The binder covers a mostly helical surface of the Tetracyclin repressor-like C-terminal group 31 domain-containing protein from Micromonosporaceae. Leucines, valines and aromatic side chains make much of this surface hydrophobic, but it also includes several arginines, other polar residues and the start of the chain.

The target's sequence is: MLDRWLSTGRARTLARYACLLEAVHRPELRPILDHGTVLRVQARDLLARAGAPDPRRQGDQFVAFVDGLLFDRLVGAGALSAPPAGSAESRADLRSAVRTLLRAFTGG

The binder is an antibody Fv, which starts as: VH: QVQLVQSGAEVKKPGSSVKVSCKASGGDSDFYVFHWVRQAPGQGLEWMGGILLILGTTDYNQRFKGRVTITADESTSTAYMELSSLRSEDTAVYYCARHYFFLMIPELKEYWGQGTLVTVSS VL: DIVMTQTPLSLSVTPGQPASISCRSSQSVVDSDGNALLHWYLQKPGQSPQLLIYFLSNRASGVPDRFSGSGSGTDFTLKISRVEAEDVGVYYCMQTLGGLMTFGQGTKLEIK

The two are predicted to dock like this:
């Protein structure tokens, strides 16, 4: 599923990051990007179900970490070194990264 | 397109156990919870519990405490619900649902199985 | 335990007319950031339940814009601006605050 953000959803994901960066200079864009509220509520629910002790804060941090991972895979060093988007290898790598993050928040 | 297929209807005697399966096909999500919801004849929906597949962590409705066990097999995308010490009041249609987390877009998708009728009769 | 109470329990509507269903929770289902963890489901005759509205007012994929959700605190409303024959079924509100899920008792919508 995260791998789809790098493959079939690549253009949408790049557009999202471009809009976020542009919003630094154009405050009128910030409300359009507030769809992050729904994403953060979902991440908080995920962290709560995973058993995290502070699901509100850790859900927000989880989204930030996933954004960082995806950004790196699209435009950073990860674009050169990570498994090809859409491959079974990429899906397994991303699943492993997410499991690691969730465990770090829940029992580490 | 995700499709959830549940195991077939069952007739059980009081005091026995039932295990219902729910297999997801066509999905490739890393983040989903399988929920189990039941509906007695002519009644509303009642949540039984759920399992977060990636970690295997479970939550249960306390009304079923000690009688329900939810498990999953990540390799086959299959969730199981086992209800023990069956009573006639447990006669219901048992649904599975998959709550799908789209962490990077403001979109939520939820898929439901076709339901499994469990009849408990002496 | 949170109790979700729906009114009315049954509703008969002439096609093309609006419909409104209320849901009241016994305690707030709003988180500390003001997000209402309140959802609406439709179960059409002979079918499994389907998600209509999530997190108060967001329509699920494929749900027509004649469906809308609103409310605050403990009082929530599902509105159908123009009821169509395909809208027949039982409507449930549901809350997810704290990771637990609680359904209302349901509202049956019928066409006159």
């Amino acid at each position: 599923m995260l791998d789809r953000w790098l493959s079939t959803g690549r253009a949408r994901t790049l557009a999202r990051y471009a809009c976020l960066l542009e919003a630094v200079h154009r405050p009128e864009l910030r409300p359009i990007l507030d769809h992050g509220t729904v994403l953060r509520v979902q991440a908080r629910d995920l962290l709560a179900r995973a058993g995290a002790p502070d699901p509100r804060r850790q859900g927000d941090q989880f989204v930030a970490f996933v954004d960082g991972l995806l950004f790196d895979r699209l435009v950073g060093a990860g674009a050169l070194s990570a498994p090809p988007a859409g491959s079974a290898e990429s899906r397994a790598d991303l699943r492993s990264a997410v499991r690691t993050l969730l465990r770090a928040f829940t029992g580490g | 397109q995700v499709q959830l297929v549940q195991s077939g209807a069952e007739v059980k005697k009081p005091g026995s156990s039932v295990k219902v399966s729910c297999k997801a096909s066509g999905g490739d999500s890393d983040f989903y919870v399988f929920h189990w919801v039941r509906q007695a004849p002519g009644q509303g929906l009642e949540w039984m519990g759920g399992i977060l597949l990636i970690l295997g962590t479970t939550d249960y409705n306390q009304r079923f405490k000690g009688r329900v066990t939810i498990t999953a097999d990540e390799s086959t995308s299959t969730a199981y619900m086992e209800l023990s010490s069956l009573r006639s009041e447990d006669t219901a249609v048992y649904y599975c649902a998959r709550h799908y987390f789209f962490l990077m877009i403001p979109e939520l998708k939820e898929y439901w199985g076709q339901g499994t009728l469990v009849t408990v009769s002496s | 335990d949170i109790v979700m109470t729906q009114t009315p329990l049954s509703l008969s509507v002439t096609p093309g007319q609006p419909a409104s269903i209320s849901c009241r929770s016994s305690q707030s289902v709003v988180d500390s950031d003001g997000n209402a963890l309140l959802h609406w489901y439709l179960q059409k005759p002979g079918q499994s339940p389907q998600l209509l509205i999530y997190f108060l007012s967001n329509r699920a994929s494929g749900v027509p814009d004649r469906f809308s959700g609103s409310g605050s605190g403990t009082d929530f409303t599902l509105k159908i601006s123009r009821v169509e024959a395909e809208d027949v079924g039982v409507y449930y509100c549901m809350q997810t605050l704290g990771g637990l899920m609680t359904f209302g008792q349901g509202t049956k919508l019928e066409i006159k």

Binder residues are marked heavy or light, and numbering is sequential along each chain. All structures and binding effects described here are computed predictions, with no measurements behind them. Each trial mutates the best design so far, called the reference, and is compared with it.

What does heavy D28Y do in CDR-H1? It is predicted to weaken binding sharply. The aspartate only grazes target M1, and the tyrosine variant cannot be placed reliably on the target, so the contacts do not explain a loss this large. The starting design remains the reference.

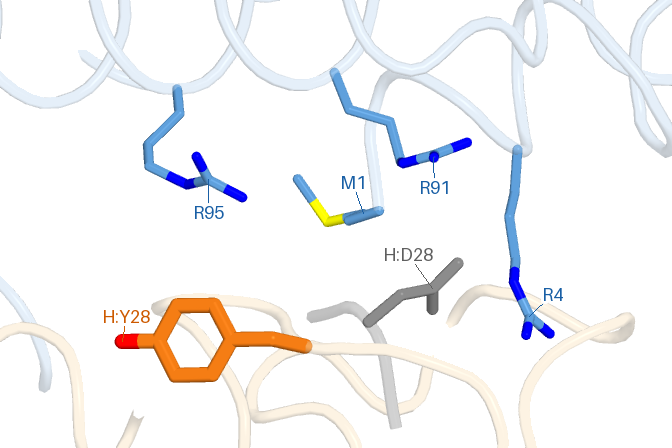
Heavy D28Y is shown with target M1, R4, R91 and R95, with the old side chain gray, the new one orange and the target's residues blue. Only one of the repeated predictions is pictured each time, with dashes for its possible hydrogen bonds; the text counts only contacts that most of the models share.

How does heavy F101Y fare in CDR-H3? The predicted effect is positive, and this variant becomes the reference. Both rings rest against target Q42, D45 and L46, but the tyrosine also hydrogen-bonds to target D45 and R49. Its hydroxyl probably helps by engaging these charged neighbors while the ring keeps its packing. Elsewhere, the backbone of light G99 gains a hydrogen bond to target R49.

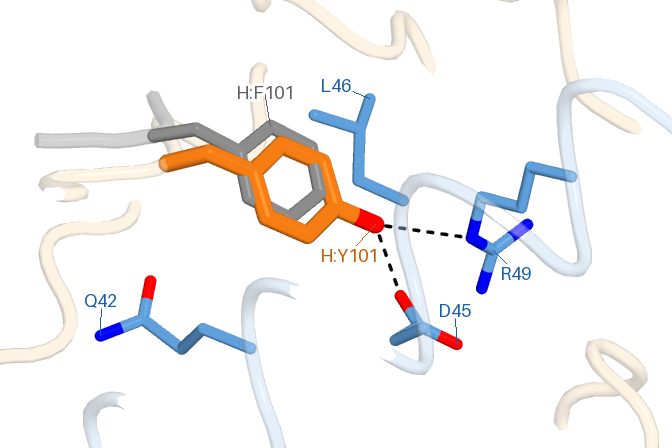
Heavy F101Y is shown with target Q42, D45, L46 and R49.

What happens with heavy S29D in CDR-H1? Predicted binding is essentially unchanged, so the serine stays. It lies against target M1, whereas the aspartate forms a salt bridge with target R95. That pairing may simply repay the cost of drawing charged groups away from water.

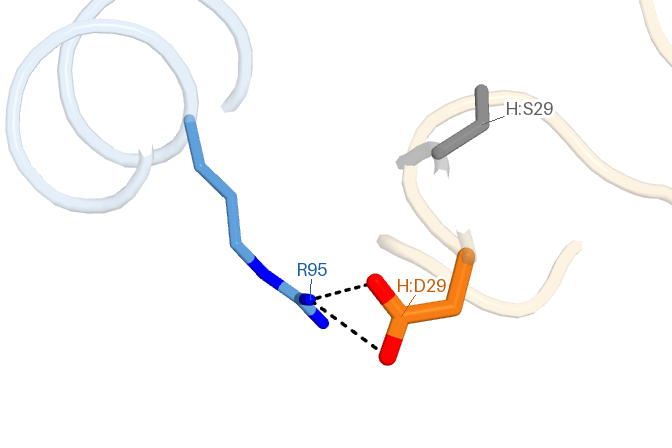
Heavy S29D is shown with target R95, with the old binder laid onto the new pose.

Does light N35Y, in CDR-L1, make a difference? It is computed to be about neutral and is not kept. The asparagine touches target V41, and the tyrosine extends that contact to target T37. Meanwhile, heavy M104 loses contact with target L70 and heavy I105 with target W5, which may offset the added packing.

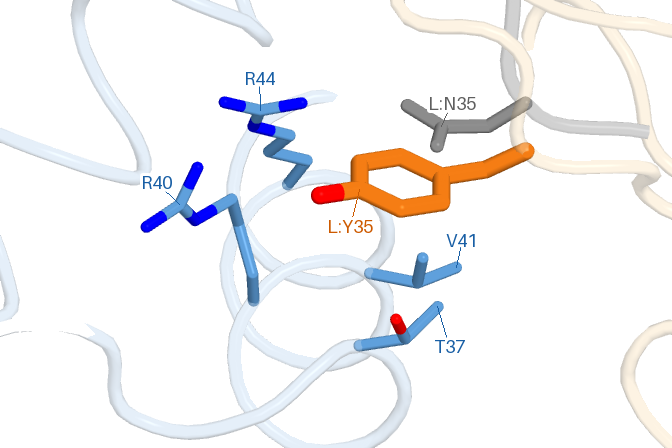
Light N35Y is shown with target T37, R40, V41 and R44.

What about heavy L52W in CDR-H2? This mutation is computed to be strongly unfavorable. The leucine fits against target L46 and A50, while the tryptophan variant yields no dependable model of the complex. A plausible reading is that the bulky indole has too little room against this helix.

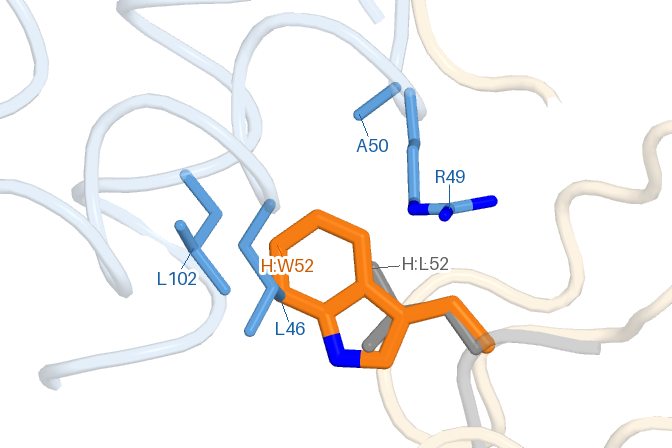
Heavy L52W is shown with target L46, R49, A50 and L102.

How does heavy Y101N compare with the reference? It is predicted to weaken binding. The tyrosine packs along target Q42, D45 and L46 and hydrogen-bonds to target D45 and R49, but the asparagine merely brushes target Q42. Polarity alone seems insufficient here without the reach and surface of a ring.

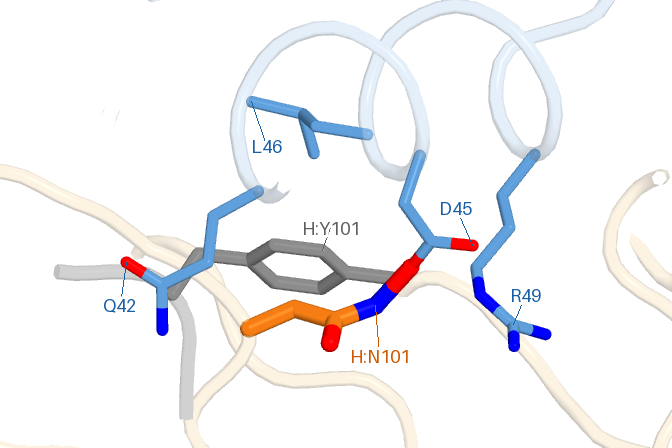
Heavy Y101N is shown with target Q42, D45, L46 and R49.

What comes of heavy F31I in CDR-H1? It is predicted to strengthen binding and joins the reference. The phenylalanine contacts target L2, L46, F62 and V98, of which the isoleucine keeps L46 and V98. Elsewhere, heavy H99 gains a hydrogen bond to target Q42, and heavy E74 loses its salt bridge with target R95. The smaller hydrophobic side chain may let the loops settle more comfortably, though the contacts give no clear reason.

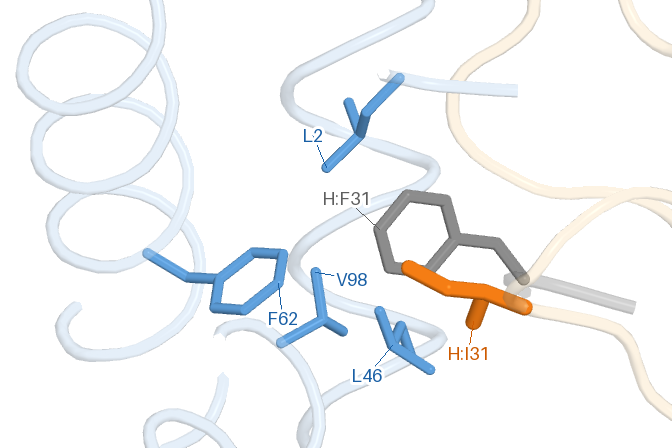
Heavy F31I is shown with target L2, L46, F62 and V98.

What does heavy Y101F do in this new reference? The predicted effect is negative, so the tyrosine stays. Phenylalanine still packs along the same helix but cannot make the hydrogen bonds to target D45 and R49. The bonds from heavy H99 to target Q42 and from light G99 to target R49 also disappear, suggesting that the hydroxyl supports a wider polar network in this design.

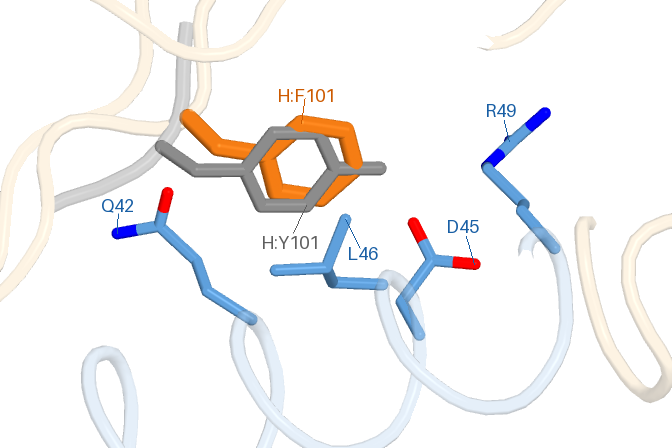
Heavy Y101F is shown with target Q42, D45, L46 and R49.

How does the interface respond to heavy F102S in CDR-H3? Predicted binding hardly moves, and the reference stands. The phenylalanine lies against target L39, A43, L46, F62 and V63, while the serine only skims target L39. New contacts may compensate, since heavy D30 reaches target M1 and the backbone of target L2, and heavy V33 meets target R49. A side chain can look well packed in a model and still be replaceable.

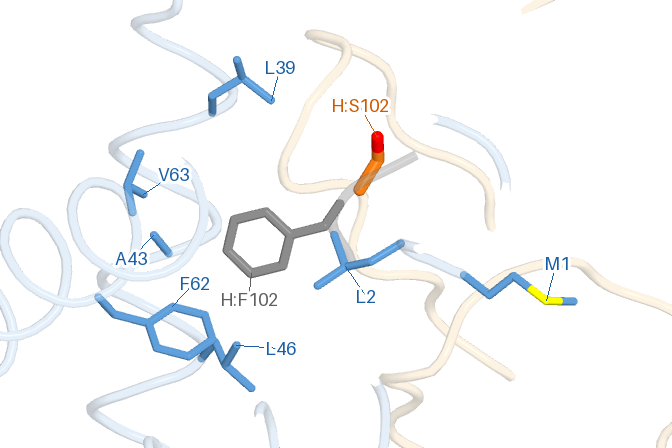
Heavy F102S is shown with target L39, A43, L46, F62 and V63.

What happens when heavy D30F, F102W and L103K come together? The set is predicted to weaken binding greatly. Heavy F30 trades a salt bridge with target R95 for packing against target L2, L94, R95 and V98. Heavy W102 spreads across the hydrophobic surface, newly reaching target L2, W5 and V66. Heavy K103 rests on target M1, where the leucine lightly touched target W5. Removing an acid and adding a lysine may suit this arginine-rich site poorly, but no single mutation can be blamed.

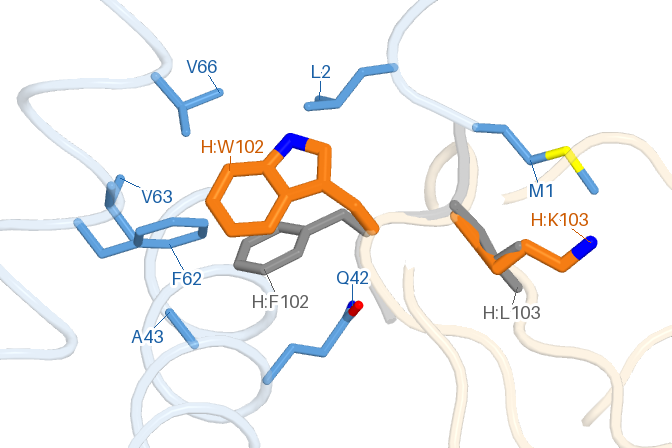
Heavy F102W and L103K are shown with target M1, L2, Q42, A43, F62, V63 and V66.

And the combination of heavy L52I, Y100D and F102D? It is computed to be favorable, and all three mutations enter the reference. Heavy I52 keeps the leucine's contacts with target L46 and A50 and adds target R49. Heavy position 100 only grazes target Q42, before and after. Heavy D102 gives up hydrophobic packing for a salt bridge with target R4, while heavy D30 shifts from target R95 to target M1 and L2. Added negative charge plausibly complements the arginines, although the individual contributions cannot be separated.

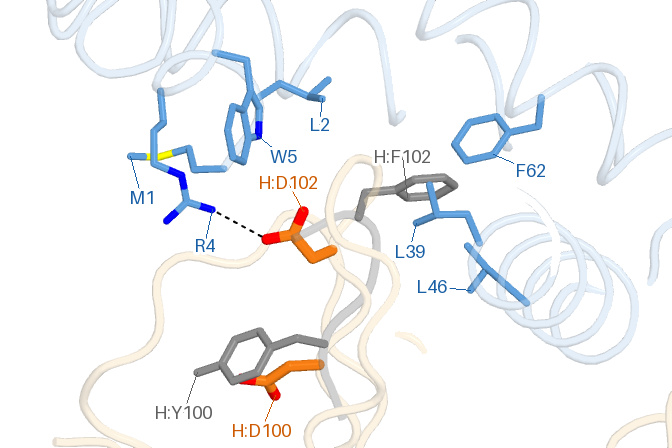
Heavy F102D and Y100D are shown with target M1, L2, R4, W5, L39, L46 and F62.

What do heavy P106M, heavy E107N and light Y54W do as a group? Their predicted effect is negative. In CDR-H3, the proline sits against target H35, V38 and L39, whereas the methionine meets target V38 and Q42. Heavy E107 has a backbone hydrogen bond to target Q42, but the asparagine makes no lasting contact. Nor does light W54, in the framework, where the tyrosine brushed target V38. Losing the rigid proline may reshape the loop, though any of the three could be responsible.

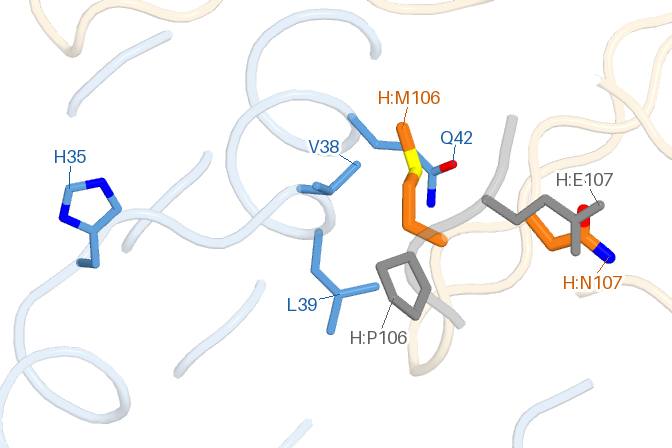
Heavy P106M and E107N are shown with target H35, V38, L39 and Q42.

How do heavy D28W, heavy H35W and light N35K fare together? They are computed to be highly unfavorable. Heavy W28 keeps the backbone hydrogen bond with target M1 but loses the salt bridge that the aspartate now makes with target R4. Heavy position 35 still contacts target R49, and light position 35 still contacts target V41. The lost acid, a lysine near target arginines and crowding by tryptophan are all possible causes.

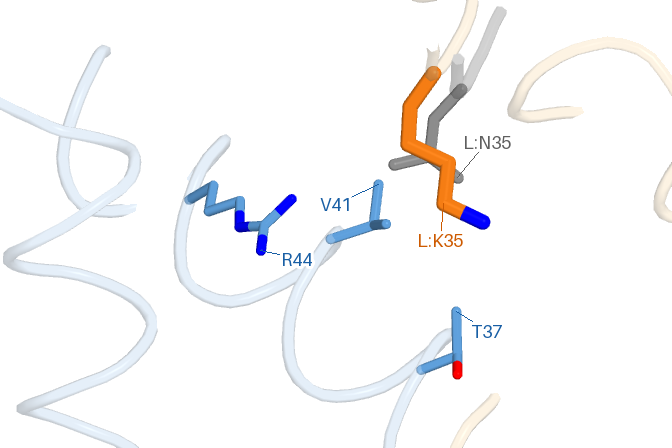
Light N35K is shown with target T37, V41 and R44.

What is the effect of heavy M104P in CDR-H3? It is predicted to weaken binding. Methionine and proline both touch target W5 and L70, so the local contacts do not explain the difference. Proline's constrained backbone may shift how the binder sits, consistent with heavy I31 losing contact with target L102 and heavy V33 with target R49.

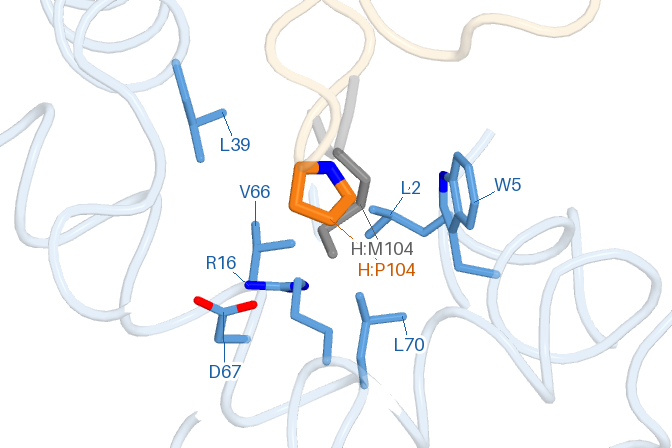
Heavy M104P is shown with target L2, W5, V66, D67 and L70.

What does heavy Y101F do with aspartates now on either side? The predicted effect is roughly neutral, and the tyrosine is retained. In this reference it hydrogen-bonds to target D45 but no longer to target R49. Phenylalanine loses the remaining bond, keeps the packing against target Q42 and L46, and adds target L39 and A43. With less to lose and some packing to gain, the exchange appears to even out.

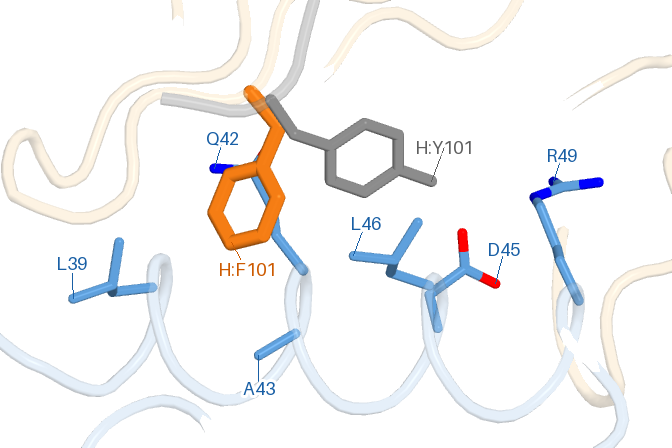
Heavy Y101F is shown with target L39, Q42, A43, D45, L46 and R49.

The best design overall carries heavy F31I, L52I, Y100D, F101Y and F102D, and is predicted to bind far more strongly than the start, with a confidently modelled interface. Its sequence is: VH: QVQLVQSGAEVKKPGSSVKVSCKASGGDSDIYVFHWVRQAPGQGLEWMGGIILILGTTDYNQRFKGRVTITADESTSTAYMELSSLRSEDTAVYYCARHDYDLMIPELKEYWGQGTLVTVSS VL: DIVMTQTPLSLSVTPGQPASISCRSSQSVVDSDGNALLHWYLQKPGQSPQLLIYFLSNRASGVPDRFSGSGSGTDFTLKISRVEAEDVGVYYCMQTLGGLMTFGQGTKLEIK

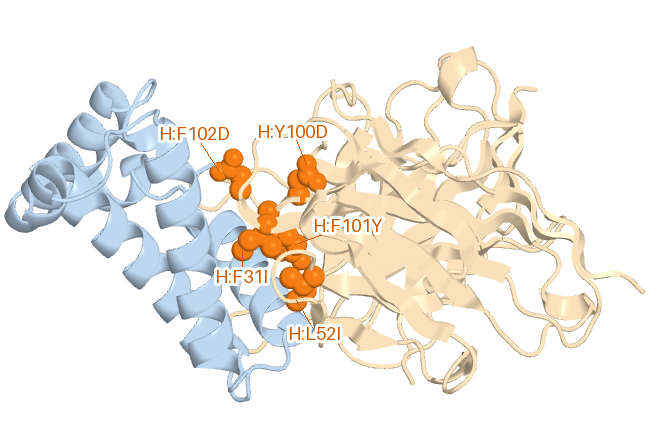
The final complex is shown with the target pale blue, the binder pale orange and the side chains that differ from the start as orange spheres.

For this target, the predictions favor moderately sized hydrophobic side chains supported by acidic ones. Isoleucine is preferred to phenylalanine at heavy 31, against target L46 and V98, and leucine or isoleucine suits heavy 52, against target L46 and A50. Heavy 101 calls for an aromatic ring along target Q42 and L46, with tyrosine matching or beating phenylalanine depending on its neighbors. Heavy L103, M104 and P106 and light F55 supply further packing.

In the best model, heavy D28 and D102 pair with target R4, heavy E74 with target R99, and light D31 and D33 with target R44, although an extra salt bridge at heavy 29 brings no predicted gain. The predictions argue against tyrosine at heavy 28, tryptophan at heavy 52, asparagine at heavy 101 and proline at heavy 104. More tentatively, they also disfavor combinations that replace acids with bulky rings while adding lysine.